Interface edits in an antibody Fv against a HEAT repeat-containing protein

The binder covered a largely helical surface near the N-terminus of its target, a HEAT repeat-containing protein from Marinilabiliaceae, where aromatic and aliphatic side chains lay among charged ones. All structures and outcomes described here were computed, not measured. Numbering is sequential along each chain and follows no antibody scheme.

Target: MDWQYQLDKLFETVSKEEVVLFISSHPGEIPNMIKIIKQSSEKSAWRAAWIIDLIYRDKPSLIKPYIKELLNILLETPYNGVRRSLLKIIQSEPPSATEDGRLLDKCFRWIVSPTIPTAVRVHAMHYISQLLPSYPELKNEFILCLETALNDENKGIKTKARNLLKQIEQVGVP

Starting Fv: VH: QVQLQQSGAELVRPGTSVKVSCKASGYTFSFYVYEWIKQRPGQGLEWIGVINAYFNKTNYNEKFRVKATLTADKSSSTAYMQLSSLTSDDSAVYFCARDFLEYWGQGTLVTVSA VL: DIVMTQAAPSVPVTPGESVSISCRSSKSLLNSDGFNELFWFLQRPGQSPQVLIYRATIRLSGVPDRFSGSGSGTAFTLRISRVEAEDVGVYYCMQDLKFPYTFGSGTRLEIK

Predicted structure:
Amino acid sequence: MDWQYQLDKLFETVSKEEVVLFISSHPGEIPNMIKIIKQSSEKSAWRAAWIIDLIYRDKPSLIKPYIKELLNILLETPYNGVRRSLLKIIQSEPPSATEDGRLLDKCFRWIVSPTIPTAVRVHAMHYISQLLPSYPELKNEFILCLETALNDENKGIKTKARNLLKQIEQVGVP
Amino acid sequence: QVQLQQSGAELVRPGTSVKVSCKASGYTFSFYVYEWIKQRPGQGLEWIGVINAYFNKTNYNEKFRVKATLTADKSSSTAYMQLSSLTSDDSAVYFCARDFLEYWGQGTLVTVSA
Amino acid sequence: DIVMTQAAPSVPVTPGESVSISCRSSKSLLNSDGFNELFWFLQRPGQSPQVLIYRATIRLSGVPDRFSGSGSGTAFTLRISRVEAEDVGVYYCMQDLKFPYTFGSGTRLEIK
Repeated sequence: MDWQYQLDKLFETVSKEEVVLFISSHPGEIPNMIKIIKQSSEKSAWRAAWIIDLIYRDKPSLIKPYIKELLNILLETPYNGVRRSLLKIIQSEPPSATEDGRLLDKCFRWIVSPTIPTAVRVHAMHYISQLLPSYPELKNEFILCLETALNDENKGIKTKARNLLKQIEQVGVP
Repeated sequence: QVQLQQSGAELVRPGTSVKVSCKASGYTFSFYVYEWIKQRPGQGLEWIGVINAYFNKTNYNEKFRVKATLTADKSSSTAYMQLSSLTSDDSAVYFCARDFLEYWGQGTLVTVSA
Repeated sequence: DIVMTQAAPSVPVTPGESVSISCRSSKSLLNSDGFNELFWFLQRPGQSPQVLIYRATIRLSGVPDRFSGSGSGTAFTLRISRVEAEDVGVYYCMQDLKFPYTFGSGTRLEIK
């Protein structure tokens, strides 16, 4: 039986935390999980992305070999649940491993879009903020983006934007 | 090659208990779930329950919750089903299966005689 | 519990011809992802059951393409084209949408 069926049925007997432990104990199955994220229906794709994020939080060394592949999936996925999990992973990695102009452009657009989930918008702010030391020319555009976000109805968006604006002032990024 | 070898036929008295074994070979035992199925002569199939050998977690058909106890022993690569307080209604062939019914053992005949 | 019904206890067939076996469930087997959670098994004389079809339409690897599953919701069909002698046995449907998993009563395929 295919891997999608087997994963779906495993959730009937064990929790998501137990699935994470199982896959972490069988790291050769991680490529099969990533294939599900890329190729499957929305529910299966976000569930698999969620498991990959949980593995990353527990044992990041198991996921680090796949960061470039996950970044490419993040650029192409239409699913907000997948975006949330993958961008959370990507923004947790060093900028040298994750810098990508296409992702940068998407992140600028996501931050100001009210149709994008709050968690994705917050992760996008964090991603760009990590690039500023290496790409100080982004500073002015990012400040304008964050100032727009201060007017957002969502308190989480406003708080993140305020904190980042304060950090930019304190560090004196050129 | 996946193989599930079940223990041999049992002839037992009412009111006693019996333990049926299901020994796995050709793979790592603890990585899978094991399911148990009852088939009475000339009758259909009944699902008894499942054990996840990695986490030692079970789910039972409520009909069998008191009758059957599922266990797994990683050191012997063997899943077990114990049937208690046997009656003639428990006379059947019992199958173990792996991986959500994809692979089946050969069956174990249990006969409860007065 | 979801009740699985196979109305025909037996179906006679002439070798080389096709046959259909029906199964109905007391509730829809369609899950939230759009899959129908239904198995078809064959139990040959003196043998353990073996999976033919899962999720109503997907053949297990190694199962001949003359076996096909169809249907959705509460009504399902197993079709066997060009029936061979080795196809003799009892065919069971089973739902795996929710615990407890439940089987149909079986349909015996008999060669005339």

1. Heavy-chain F31H + light-chain F39W was expected to weaken the complex greatly. In the starting design, heavy-chain Phe31 rested against target Phe22 and His26, and light-chain Phe39 against target Met1 and Tyr5. The variant could not be placed reliably, leaving the cause unresolved, and the starting design remained the current lead.

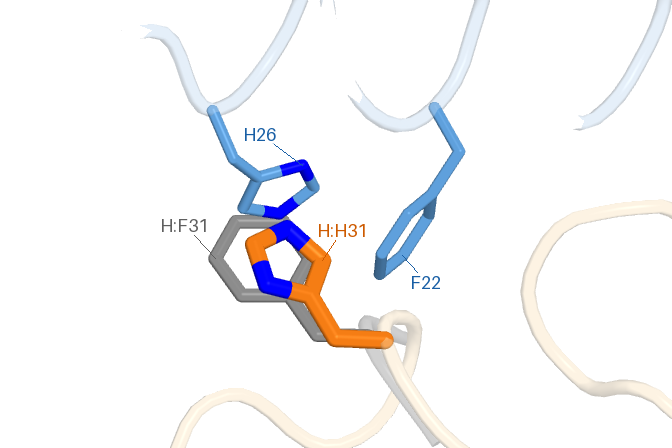
Heavy-chain F31H overlaid on the earlier pose, with the old side chain gray, the new one orange, and target Phe22 and His26 blue. Only one of the repeated predictions is pictured each time, with dashes for its possible hydrogen bonds; the text goes by what most predictions agree on, which may be fewer bonds.

2. For heavy-chain F55I + D99F + light-chain F99I, the predicted verdict was an impaired binder. Heavy-chain Phe55 had covered target Val14, Glu18, Leu21 and Phe22, light-chain Phe99 had met target Glu12, and heavy-chain Asp99 had lacked a stable partner. Lost aromatic packing may have contributed, but no dependable pose emerged.

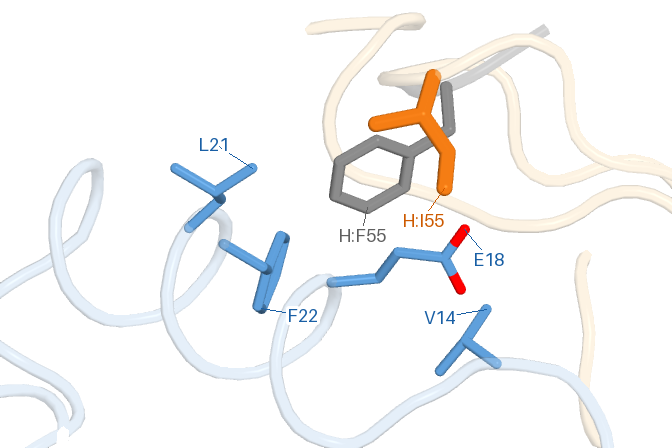
Heavy-chain F55I beside target Val14, Glu18, Leu21 and Phe22.

3. As for heavy-chain V33L + light-chain F39L, the binder ended up with better predicted binding. In CDR-H1, Val33 had only grazed target Thr13, whereas the longer leucine packed against Leu10 and Thr13. Heavy-chain Phe29 also gained target Trp3 and Glu29. These gains plausibly outweighed the looser contact of light-chain Leu39 with target Met1 and Tyr5. Both edits were carried forward.

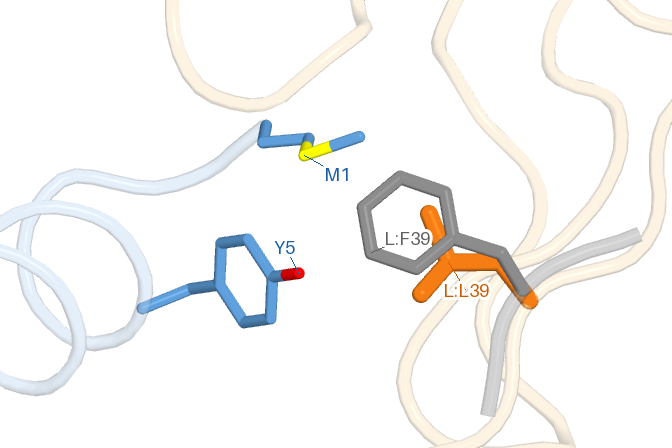
Light-chain F39L beside target Met1 and Tyr5.

4. According to the prediction, heavy-chain F55R + light-chain E37K bound far worse than the current lead. Light-chain Glu37 had formed a salt bridge with target Lys9, so lysine probably introduced repulsion. The heavy-chain edit put a charge where phenylalanine had met target Val14 and Glu18. Without a reliable pose, neither effect could be checked.

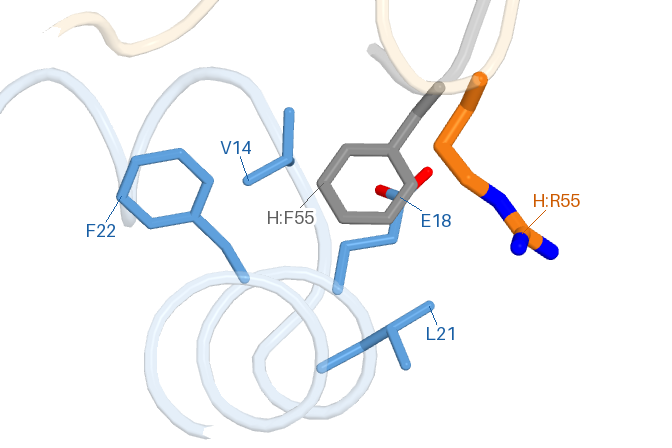
Heavy-chain F55R near target Val14, Glu18, Leu21 and Phe22.

5. Light-chain R55G was expected to weaken the complex severely. This CDR-L2 arginine had lain against target Tyr5 and formed a salt bridge with Asp8. Glycine could supply neither interaction, a likely explanation, although the variant's placement was uncertain.

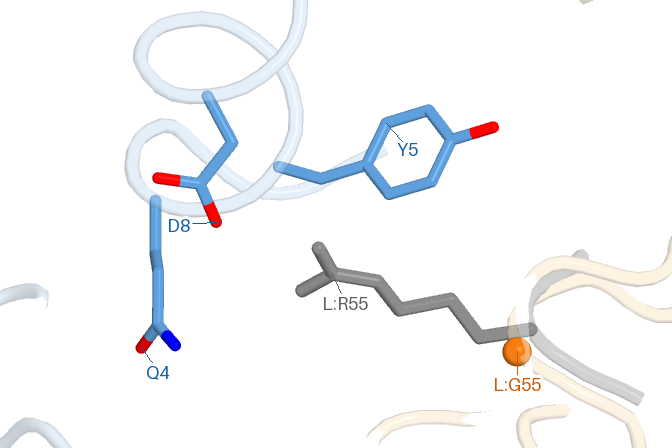
Light-chain R55G with target Gln4, Tyr5 and Asp8.

6. For heavy-chain Y32N, the computed verdict was an improved binder. The tyrosine had made no persistent contact, and asparagine only brushed target Phe22. However, heavy-chain Phe29 moved from target Trp3 onto Phe22 and His26, while heavy-chain Phe31 took over target Trp3. The smaller residue may have let CDR-H1 seat its rings better. The edit was retained.

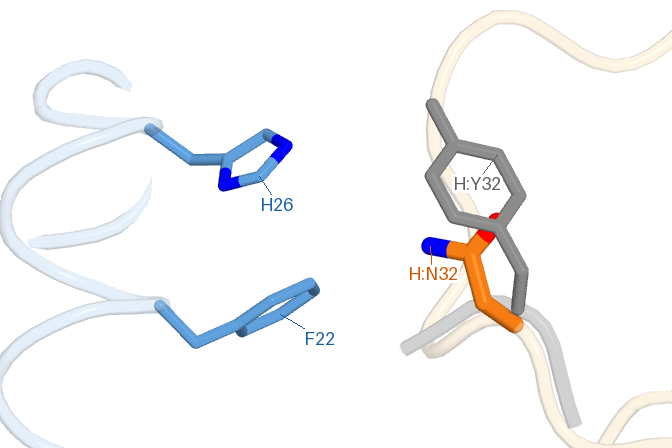
Heavy-chain Y32N near target Phe22 and His26.

7. With heavy-chain N59R + D99N, modelled binding ended up far worse. In CDR-H2, Arg59 gained a hydrogen bond to the target Glu12 backbone, while position 99 in CDR-H3 still only skimmed target Met1 and Gln6. Heavy-chain Phe31, Leu33 and Phe55 lost target Leu7, Thr13 and Phe22, respectively, which apparently cost more than the new bond returned.

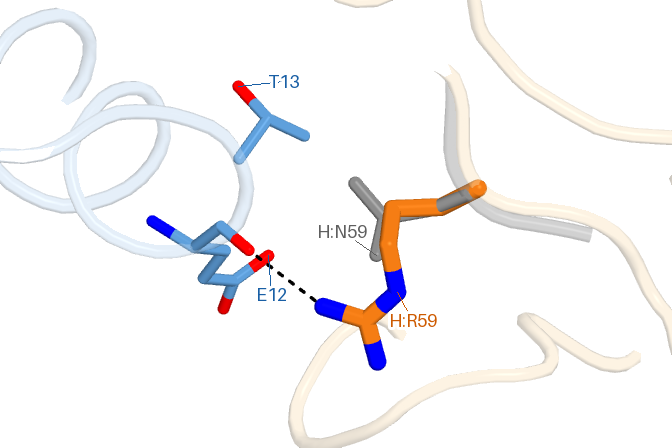
Heavy-chain N59R beside target Glu12 and Thr13.

8. According to the prediction, heavy-chain F100Y + E102S + light-chain D96S bound worse than the current lead. Heavy-chain Tyr100 added a hydrogen bond to the target Gln6 backbone, but heavy-chain Ser102 lost glutamate's bond to the target Met1 backbone. Light-chain Ser96 still hydrogen-bonded to target Lys9, but lacked aspartate's salt bridge to it and its bond to target Tyr5. Removing the carboxylates plausibly outweighed the gain.

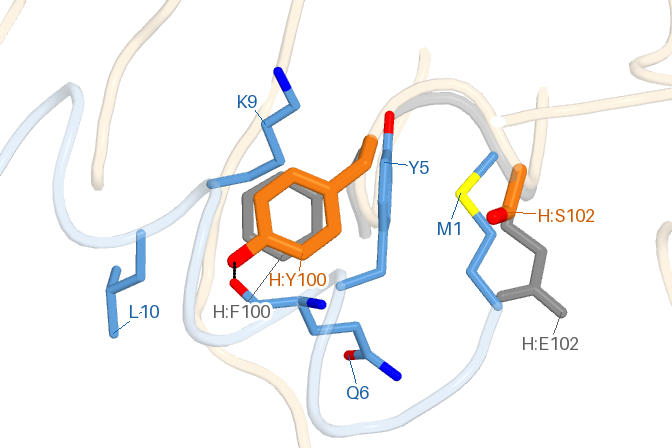
Heavy-chain F100Y + E102S with target Met1, Tyr5, Gln6, Lys9 and Leu10.

9. Heavy-chain E102M + light-chain L60F was expected to weaken the complex sharply. Both original residues had held target Met1. Heavy-chain Met102 lay against target Tyr5 instead, without glutamate's hydrogen bond, and light-chain Phe60 found no lasting contact. A looser hold on the target's N-terminus was the probable cause.

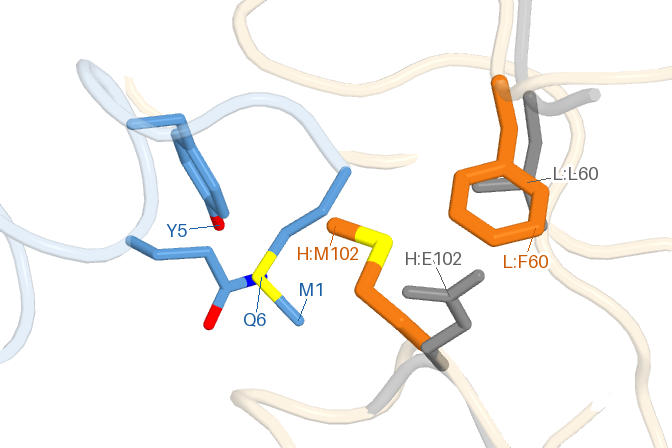
Heavy-chain E102M + light-chain L60F near target Met1, Tyr5 and Gln6.

10. For light-chain D33S + R55S, the predicted verdict was an impaired binder. Serine at 33 gave up packing against target Lys43, while serine at 55 lost the salt bridge to target Asp8 and scarcely reached Tyr5. Together with variant 5, this suggested that position 55 benefited from a long, positive side chain.

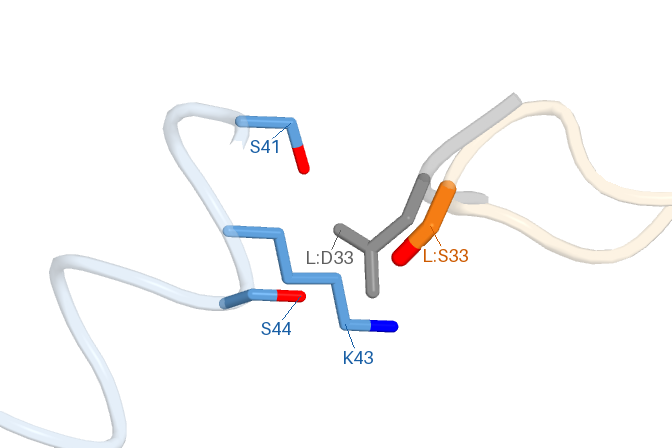
Light-chain D33S beside target Ser41, Lys43 and Ser44.

11. As for heavy-chain S30W + L33K + light-chain D96Y, computed binding ended up far worse. The edits added bulk at heavy-chain 30 near target Phe22, put a charge where leucine had met target Thr13, and removed an acidic partner of target Lys9. No trustworthy pose was available to distinguish these effects.

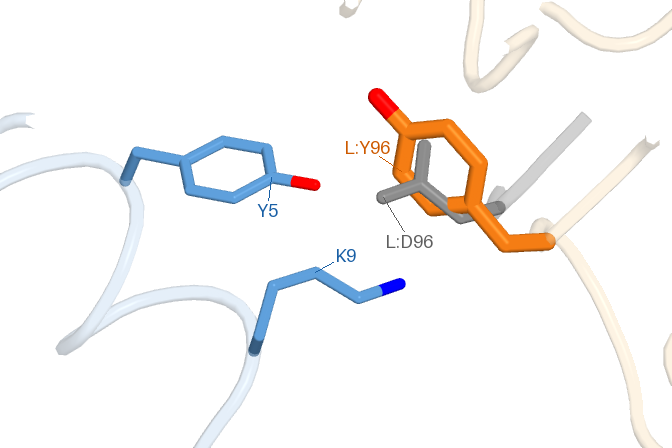
Light-chain D96Y with target Tyr5 and Lys9.

12. In the prediction, heavy-chain F29S + N32G bound far worse than the current lead. Heavy-chain Phe29 had spanned target Phe22, His26 and Glu29, whereas neither new residue kept a stable contact. Neighbouring heavy-chain Phe31 and Leu33 lost target Leu7 and Thr13, respectively. Losing the ring and adding a flexible glycine may have unsettled CDR-H1.

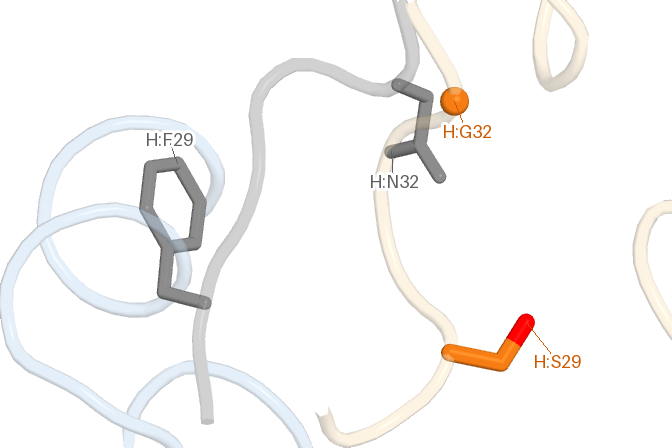
Heavy-chain F29S + N32G, with the earlier binder overlaid on the new pose and no target residue near enough to draw.

13. Heavy-chain N59R + F100V + light-chain F35Y was expected to strengthen the complex. Heavy-chain Arg59 packed against target Thr13 and hydrogen-bonded to its backbone, where asparagine had hardly reached. Heavy-chain Val100 kept target Gln6 and Lys9 and exchanged Leu10 for Tyr5, while light-chain Tyr35 lost a marginal contact with target Gln4. N59R had also appeared in variant 7, so its value may have depended on the accompanying edits. All three edits entered the current lead.

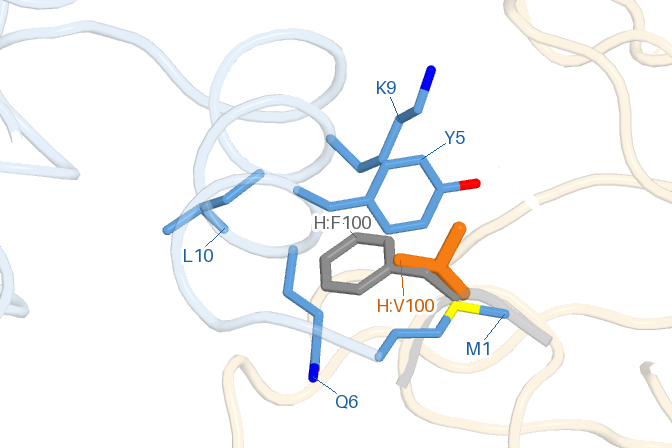
Heavy-chain F100V among target Met1, Tyr5, Gln6, Lys9 and Leu10.

14. For light-chain E37D, the computed verdict was a roughly equivalent binder. The shorter acid in CDR-L1 preserved the salt bridge to target Lys9, suggesting that charge mattered more than length. The edit was not retained.

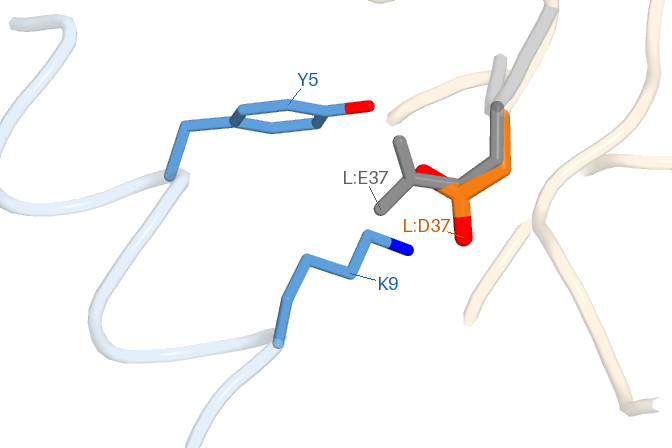
Light-chain E37D near target Tyr5 and Lys9.

15. With heavy-chain L101V + light-chain Y54K + Y101I, predicted binding ended up far worse. Light-chain Tyr54, a framework residue, had nestled against target Met1, Asp2 and Tyr5 and hydrogen-bonded to Asp2. Light-chain Tyr101 had bonded to target Glu12. Since heavy-chain Leu101 had only grazed target Met1, the lost tyrosines seemed the likelier cause, although the variant had no secure pose.

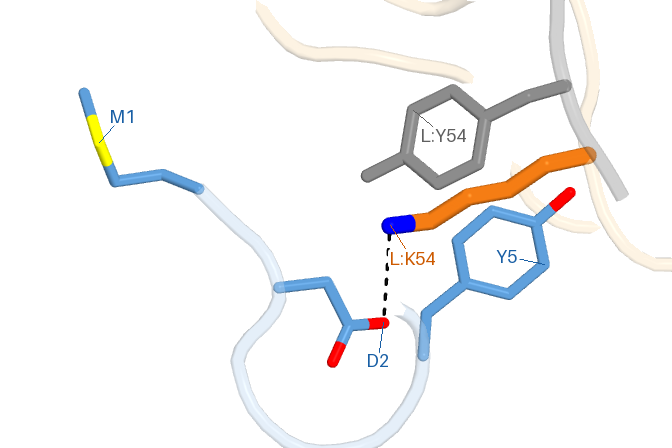
Light-chain Y54K beside target Met1, Asp2 and Tyr5.

16. According to the prediction, heavy-chain F31M + L33Y + light-chain D96P bound far worse than the current lead. Heavy-chain Met31 kept phenylalanine's partners, and heavy-chain Tyr33 lost target Leu10 but hydrogen-bonded to the Lys9 backbone. In CDR-L3, Pro96 forfeited the salt bridge to target Lys9 and the bond to Tyr5, a plausible source of the decline that was not isolated.

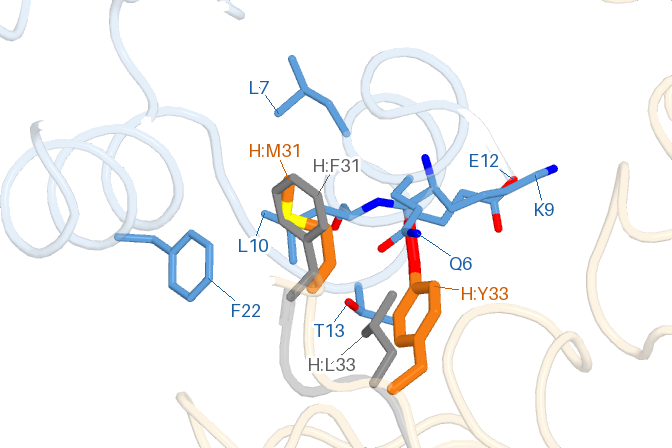
Heavy-chain F31M + L33Y with target Gln6, Leu7, Lys9, Leu10, Thr13 and Phe22.

17. Heavy-chain S30T + light-chain D96Y was expected to weaken the complex greatly. Heavy-chain Thr30, like serine, merely brushed target Phe22. Light-chain Tyr96 lay against target Tyr5 and Lys9 and kept the backbone hydrogen bond, but lost aspartate's side-chain hydrogen bond and salt bridge. Aromatic packing apparently could not replace them.

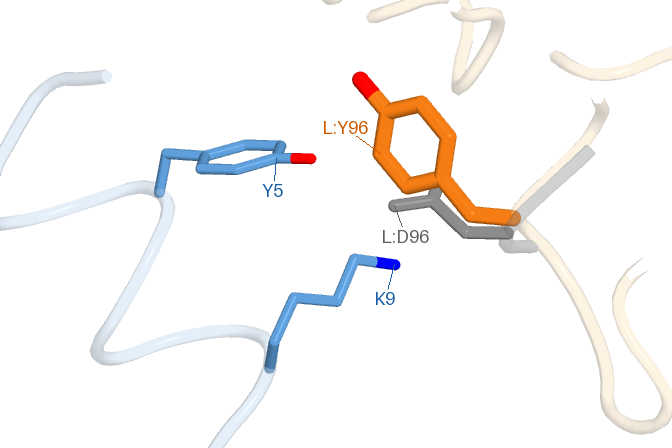
Light-chain D96Y beside target Tyr5 and Lys9.

The best design was variant 13, carrying heavy-chain Y32N + V33L + N59R + F100V and light-chain F35Y + F39L. It was predicted to bind far better than the starting Fv, with a confidently modelled interface.

Final Fv: VH: QVQLQQSGAELVRPGTSVKVSCKASGYTFSFNLYEWIKQRPGQGLEWIGVINAYFNKTRYNEKFRVKATLTADKSSSTAYMQLSSLTSDDSAVYFCARDVLEYWGQGTLVTVSA VL: DIVMTQAAPSVPVTPGESVSISCRSSKSLLNSDGYNELLWFLQRPGQSPQVLIYRATIRLSGVPDRFSGSGSGTAFTLRISRVEAEDVGVYYCMQDLKFPYTFGSGTRLEIK

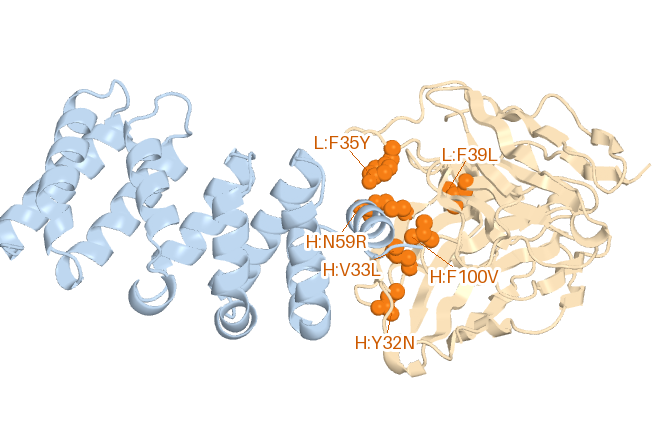
The final complex, with the target pale blue, the binder pale orange and side chains differing from the start as orange spheres.

On the heavy chain, the predictions favored hydrophobic coverage. Phe29, Phe31, Tyr54 and Phe55 surrounded target Phe22, and Leu33 reached target Leu10 and Thr13. Asparagine was preferred to tyrosine at heavy-chain 32, the only gain traced to a single edit. Polar support came from heavy-chain Lys57, Arg59 and Glu102, facing target Glu18, Thr13 and Met1, respectively.

On the light chain, the predictions favored charge complementarity: Asp96 and either acid at 37 for target Lys9, and Arg55 for target Asp8. Light-chain Tyr54 and Leu60 supplied aromatic and aliphatic packing around target Met1. The changes to avoid, inferred mostly from combined edits, were removing or reversing those charges, releasing the target's N-terminus, and stripping aromatic rings from around target Phe22.